# A nanobody against molybdopterin oxidoreductase, one substitution at a time

The starting design is a nanobody that meets a bacterial molybdopterin oxidoreductase with all three of its CDR loops and part of its framework. Every structure and outcome here is a computational prediction, and none comes from an experiment.

Target sequence: MNGQFTCVVCPTGCVVNAEWNETELLSTDHAQCKLSWDYVRGEIFDPRRTVTTTVRVDDGDLPLVSVKSDPPVPKRTVFEVMQHLSHVVVKAPVNIGDIVVTNVLDTGSNIVATKRIQRKV

Starting nanobody: QVQLVETGGGLVQAGGSLRLSCVASGGLDNTKLVGWFRQAPGKERDFVAGISLSTGTTYYQDSVKGRFTISRDNAKNTVYLQMNSLKPEDTAVYYCKAVVRDEDDEDDEYNVWGRGTLVTVSS

Co-folded model of the target and the binder:
Amino acid sequence: MNGQFTCVVCPTGCVVNAEWNETELLSTDHAQCKLSWDYVRGEIFDPRRTVTTTVRVDDGDLPLVSVKSDPPVPKRTVFEVMQHLSHVVVKAPVNIGDIVVTNVLDTGSNIVATKRIQRKV
Amino acid sequence: QVQLVETGGGLVQAGGSLRLSCVASGGLDNTKLVGWFRQAPGKERDFVAGISLSTGTTYYQDSVKGRFTISRDNAKNTVYLQMNSLKPEDTAVYYCKAVVRDEDDEDDEYNVWGRGTLVTVSS
Repeated sequence: MNGQFTCVVCPTGCVVNAEWNETELLSTDHAQCKLSWDYVRGEIFDPRRTVTTTVRVDDGDLPLVSVKSDPPVPKRTVFEVMQHLSHVVVKAPVNIGDIVVTNVLDTGSNIVATKRIQRKV
Repeated sequence: QVQLVETGGGLVQAGGSLRLSCVASGGLDNTKLVGWFRQAPGKERDFVAGISLSTGTTYYQDSVKGRFTISRDNAKNTVYLQMNSLKPEDTAVYYCKAVVRDEDDEDDEYNVWGRGTLVTVSS
């Protein structure tokens, strides 16, 4: 397998050409740059994504609060995390940075609120 | 559309400290990597430090290891560069760069640059 990646250290956006198999990075055309090697390997074998969505708010001045994963979750888990969050309900008030779900689906990532929701009066 | 703004530059005595901030309007959720670069007068823009927003892995040019620390606050869409034990040779305009995934083709990437912030270290 092969592909192209951005060089970490190059200000002009040099392209790193890489070749890999199922388990390891085999070569890059920037072999002298350990930083580019480590970055490219991570992107190939541990791809991660930030989940952004909304969850339901009980007794809030708005019915939904925006949330995101922190840190990013493994890419393979994104759909399962989204599905799980569709059933989550939090009680107002909600503050920015509040952990809505701790260690979501054993990913090591929390789901945190990105908006404040006050309690309904 | 990601846009980057650097703050925190200024004049400091040798041996002093500064913290630079790179704030991403439009957020960092689709950003793979943030790097700090610097350009001294008459010189090319050089890599200083970088952080993978996927893994949290940090990268440093050898000349700044042990003195500079890159970190992130995902809730604030901000990446920091803590610069300690500053030397006159650290004087430069410091730029933040983000490597962002293309919305239409996840395998494509593009670079976004901030406008820079001046750091002056006096002897």

Residues are numbered sequentially along each chain, not by an antibody scheme. The nanobody's Leu33, Phe37, Phe47 and Tyr59 cover a largely hydrophobic target patch made of Val8 through Pro11, Leu35 and Tyr39. Salt bridges join binder Asp29 to target Lys68, binder Lys32 to target Glu43, and binder Glu106 to target Arg49 and Lys75.

Each trial makes one substitution in the baseline, the best nanobody so far, and only a substitution that ranks better is carried forward.

## The acidic residue in CDR1

What does p.Asp29Gln do in CDR1?

Prediction: Computed binding goes down. Asp29 rests against target Thr50 and Thr52 while pairing with Lys68. Glutamine is longer and neutral, so losing the salt bridge is a plausible cause, although the variant cannot be placed reliably on the target.

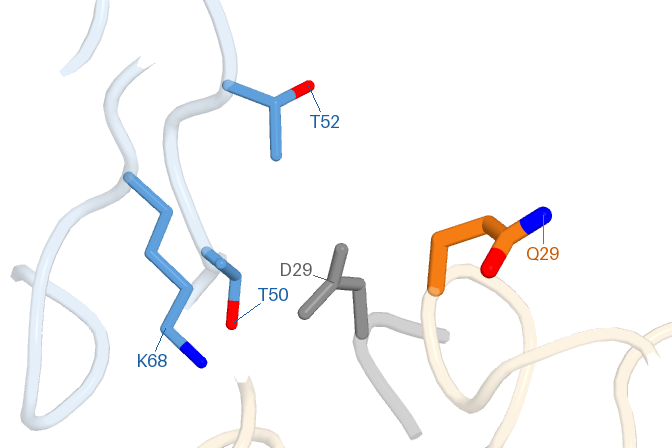
p.Asp29Gln beside target Thr50, Thr52 and Lys68, with the old side chain gray, the new one orange and target residues blue. Only one of the repeated predictions is pictured each time, with dashes for its possible hydrogen bonds; only those that persist from model to model count as bonds in the text.

How does p.Asp29Leu fare at the same position?

Prediction: It ranks far worse, and its binding geometry is uncertain. Leucine's side chain offers neither a charge for target Lys68 nor hydrogen bonds for the threonines, which probably makes it a poor match for this polar spot.

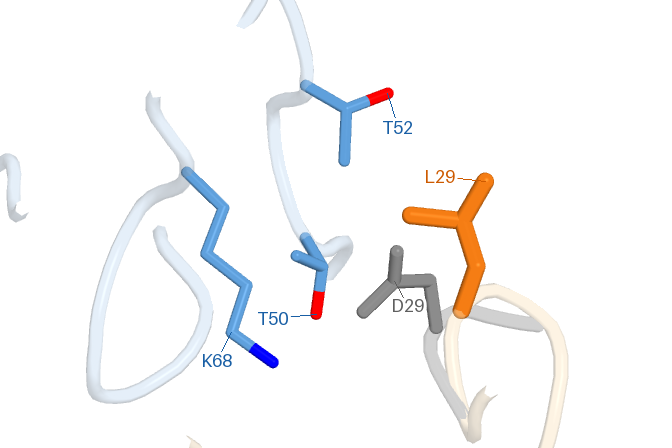
p.Asp29Leu laid onto the baseline's pose, with target Thr50, Thr52 and Lys68.

## The charged stretch of CDR3

What happens with p.Arg101Tyr in CDR3?

Prediction: The variant scores below the baseline. Arg101 lies against target Arg49 even though both are positive. Tyrosine removes that like-charge pairing and keeps a large, flat group, but no dependable pose emerges to show where its ring goes.

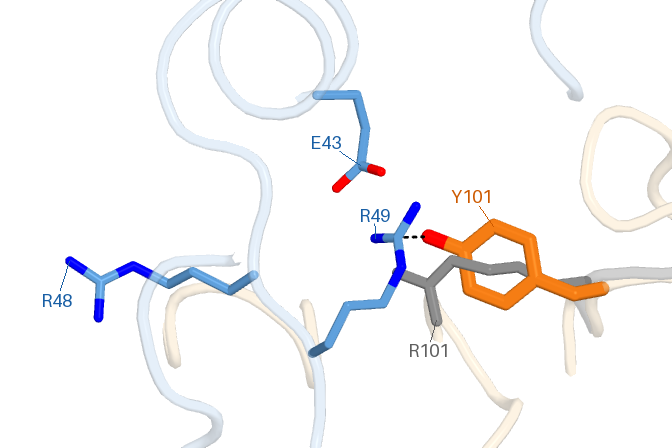
p.Arg101Tyr with target Glu43, Arg48 and Arg49.

What about a small side chain there, with p.Arg101Ser?

Prediction: The effect is negative, and the pose is unresolved. Serine is probably too short to reproduce arginine's contact with target Arg49.

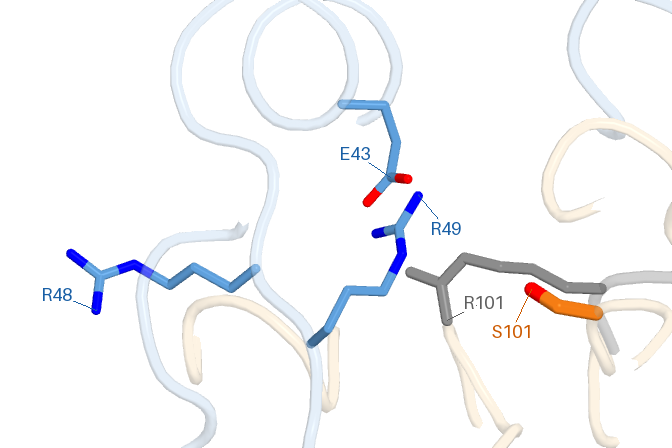
p.Arg101Ser near target Glu43, Arg48 and Arg49.

How does reversing the charge with p.Arg101Glu play out?

Prediction: Computed binding goes down. On paper, glutamate could turn repulsion from target Arg49 into a salt bridge, but the modelled complex is too uncertain to support such a pairing.

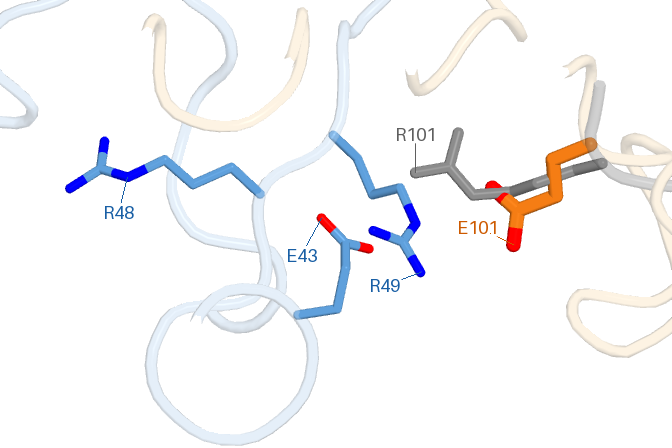
p.Arg101Glu alongside target Glu43, Arg48 and Arg49.

Where does the neutral, polar p.Arg101Gln land?

Prediction: It ranks worse, again without a trustworthy pose. Aromatic, small, acidic and amide replacements all fall short, which suggests that arginine's reach and packing against target Arg49 outweigh any repulsion.

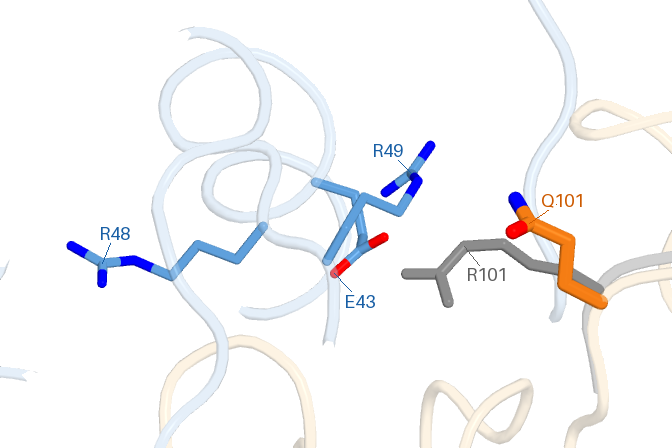
p.Arg101Gln with target Glu43, Arg48 and Arg49.

Further along CDR3, what does p.Glu106Pro do?

Prediction: It scores below the baseline. Proline cannot form Glu106's salt bridges to target Arg49 and Lys75, and it also restricts the backbone. Either could matter, and the variant's own contacts remain uncertain.

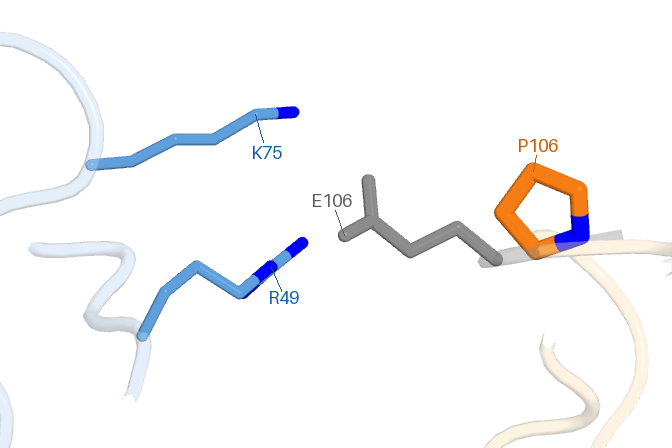
p.Glu106Pro with target Arg49 and Lys75.

## The edge of CDR2

Does p.Leu53Val in CDR2 change the ranking?

Prediction: Computed binding is essentially unchanged, so Leu53 stays. Both side chains only graze target Pro72. Elsewhere, binder Asn74 gains packing against target Asp70, while binder Tyr59 loses it against target Tyr39.

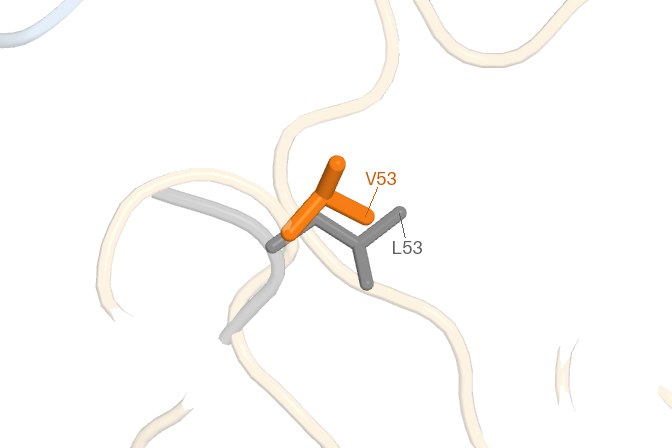
p.Leu53Val, with no target residue close enough to draw.

Next door, what is the effect of p.Ser54Lys?

Prediction: Computed binding goes down sharply. Ser54 just brushes target Glu43, Arg48 and Pro72. A long, positive lysine may crowd this space or repel Arg48, though there is no reliable pose to confirm either idea.

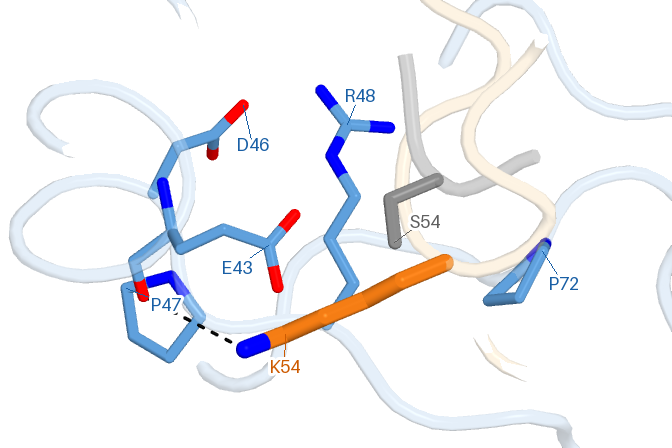
p.Ser54Lys among target Glu43, Asp46, Pro47, Arg48 and Pro72.

## Where CDR3 and CDR1 meet the target

What comes of p.Asn111Gln in CDR3?

Prediction: It ranks better and becomes the baseline. Asn111 hardly reaches target Thr6 and Gly13, whereas glutamine, one methylene longer, settles against Thr6. The added reach may explain the gain, along with a new hydrogen bond from binder Asp29 to target Thr52 and packing of binder Asn74 against target Asp70.

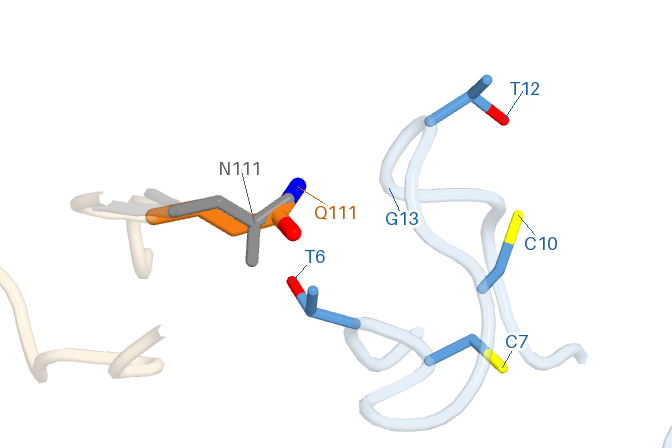
p.Asn111Gln with target Thr6, Cys7, Cys10, Thr12 and Gly13.

How does this baseline respond to p.Asp29Gly in CDR1?

Prediction: The effect is strongly negative, and the pose is in doubt. Glycine has no side chain to pair with target Lys68 or hydrogen-bond to Thr52. Like glutamine and leucine, it removes the negative charge, the likely common cause.

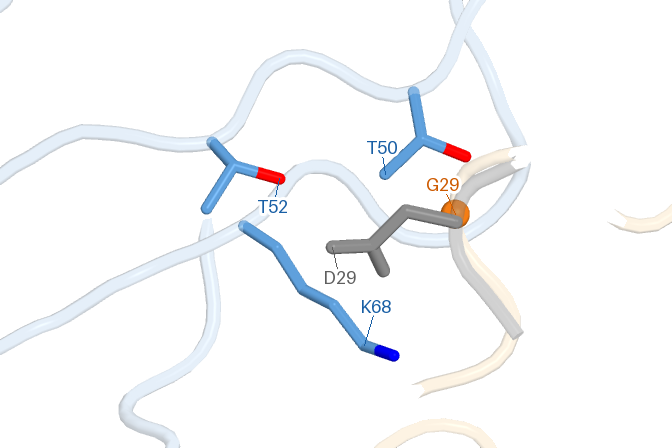
p.Asp29Gly laid onto the baseline's pose, with target Thr50, Thr52 and Lys68.

What does p.Leu33Phe do in the same loop?

Prediction: Computed binding goes up, and Phe33 joins the baseline. Like leucine, it contacts target Val8 and Tyr39, but its ring may fill that hydrophobic space more fully. Binder Gln111 gains a hydrogen bond to the backbone of target Gly13. Meanwhile, binder Asp29 and Asn77 lose hydrogen bonds to target Thr52 and Lys68, respectively, and binder Asn74 loses its packing.

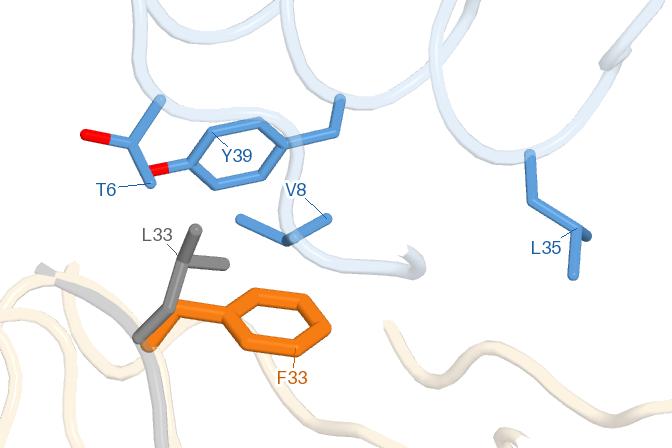
p.Leu33Phe with target Thr6, Val8, Leu35 and Tyr39.

## Light contacts in CDR2

How does p.Leu53Phe compare with the baseline?

Prediction: It ranks worse. The ring, like leucine, only skims target Pro72. Binder Ser54 and Tyr59 actually gain hydrogen bonds, to target Glu43 and the Tyr39 backbone, so the contacts do not explain the drop.

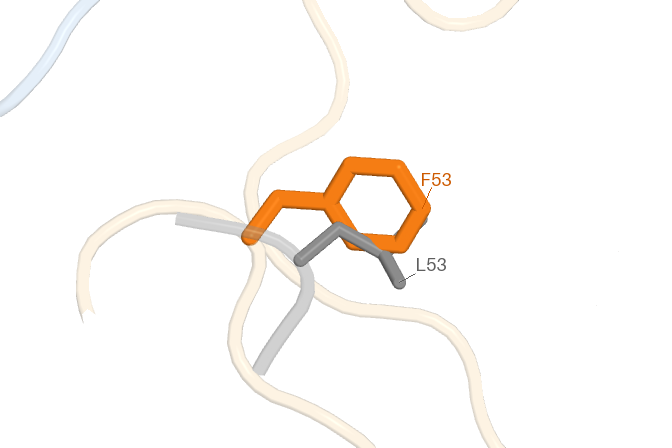
p.Leu53Phe, with no target residue near enough to show.

What follows from adding a methyl group with p.Ser52Thr?

Prediction: Computed binding goes down. Either residue makes only glancing contact with target Tyr39 and Glu43, but the surroundings shift. Among other changes, target Tyr39 loses binder Tyr59 and gains binder Lys32 as a packing partner. The branched side chain may nudge its neighbours into a less favorable arrangement.

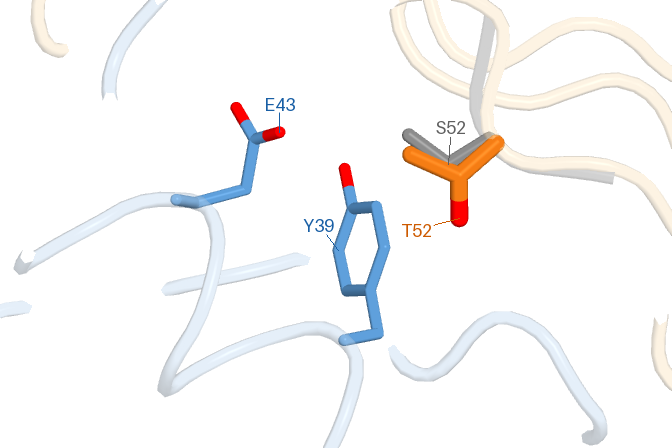
p.Ser52Thr with target Tyr39 and Glu43.

## In and around the hydrophobic patch

What is the effect of p.Val99Ser in CDR3?

Prediction: The variant scores below the baseline. Val99 sits against target Thr6, while the smaller serine gives that up and merely brushes Val8. Binder Gln111 also loses its contacts with target Thr6 and Gly13, suggesting that valine supports this part of the interface.

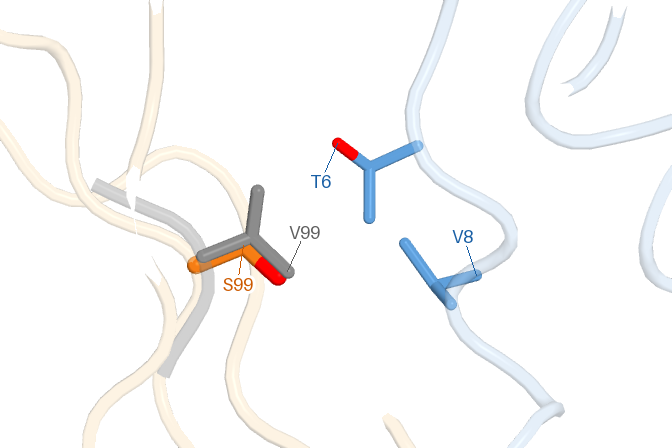
p.Val99Ser with target Thr6 and Val8.

How does p.Lys32Arg fare in CDR1?

Prediction: The effect is negative. Arginine keeps the salt bridge to target Glu43 but brings its charge close to target Arg49, and binder Gln111 loses its hydrogen bond to target Gly13. Lysine seems to reach the acid with less repulsion.

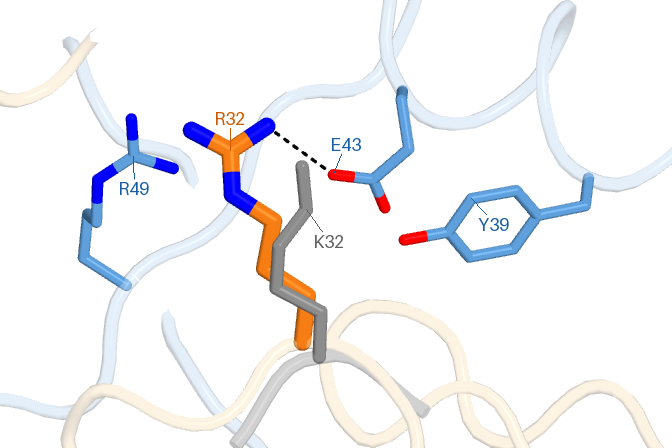
p.Lys32Arg with target Tyr39, Glu43 and Arg49.

What happens with p.Tyr59Ile in CDR2?

Prediction: It scores above the baseline and is carried forward. Tyrosine lies along target Leu35, Asp38 and Tyr39, whereas isoleucine contacts the aliphatic Val9 and Leu35. Binder Ser52 and Thr57 now meet target Tyr39 and Asp38, although binder Phe47 loses target Leu35. The smaller side chain may let CDR2 sit closer to the target's helix.

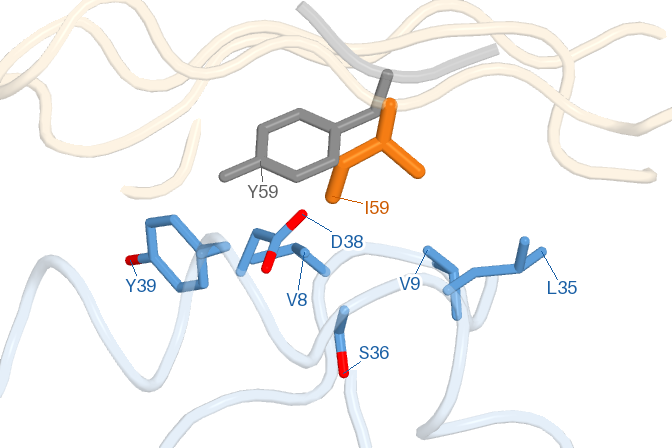
p.Tyr59Ile with target Val9, Leu35, Asp38, Tyr39 and their neighbours.

What does p.Phe33Trp do in CDR1?

Prediction: It ranks far worse. Tryptophan keeps the contacts with target Val8 and Tyr39 and adds a hydrogen bond to the Val8 backbone, while binder Thr55 loses its packing against target Asp46. The larger ring may strain the fit, but the contacts alone do not account for so large a fall.

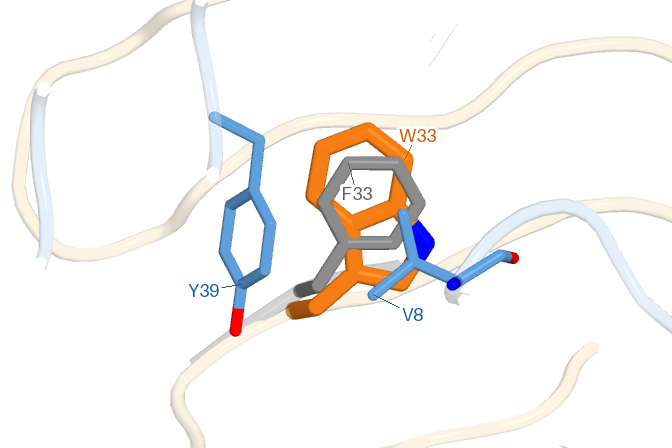
p.Phe33Trp with target Val8 and Tyr39.

## What this target wants from a binder

The best design carries p.Asn111Gln, p.Leu33Phe and p.Tyr59Ile. It ranks far better than the start, and its interface is predicted with confidence.

Final nanobody: QVQLVETGGGLVQAGGSLRLSCVASGGLDNTKFVGWFRQAPGKERDFVAGISLSTGTTIYQDSVKGRFTISRDNAKNTVYLQMNSLKPEDTAVYYCKAVVRDEDDEDDEYQVWGRGTLVTVSS

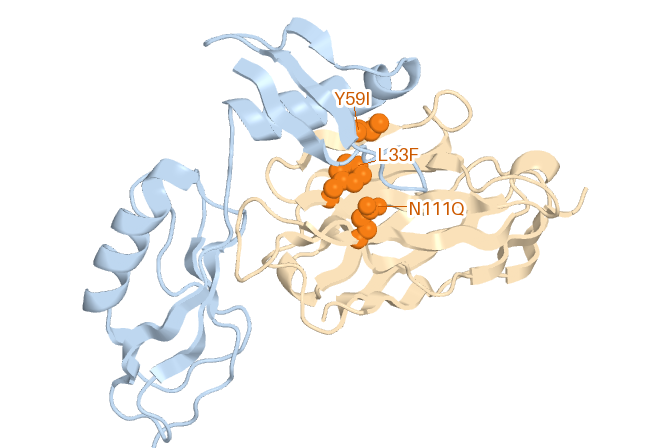
The final complex, with the target pale blue, the binder pale orange and side chains that differ from the start as orange spheres.

The predictions favor well-sized hydrophobic residues on the target's hydrophobic patch: binder Phe33 against Val8 and Tyr39, and binder Ile59 against Val9 and Leu35. Binder Val99 and Gln111 are preferred near target Thr6. The binder's Phe37, Phe47, Lys97 and Trp113 contact the target loop from Val9 to Pro11, though no trial tests them.

Around that patch, the predictions favor keeping the binder's charges: Asp29 for target Lys68, Lys32 for target Glu43, Glu106 for target Arg49 and Lys75, and even Arg101 beside target Arg49.

They argue against removing those charges, swapping Lys32 for arginine, shrinking Val99 to serine, enlarging Phe33 to tryptophan, or adding bulk at binder positions 52 to 54. For computed binding to this surface, fit appears to matter more than an extra hydrogen bond.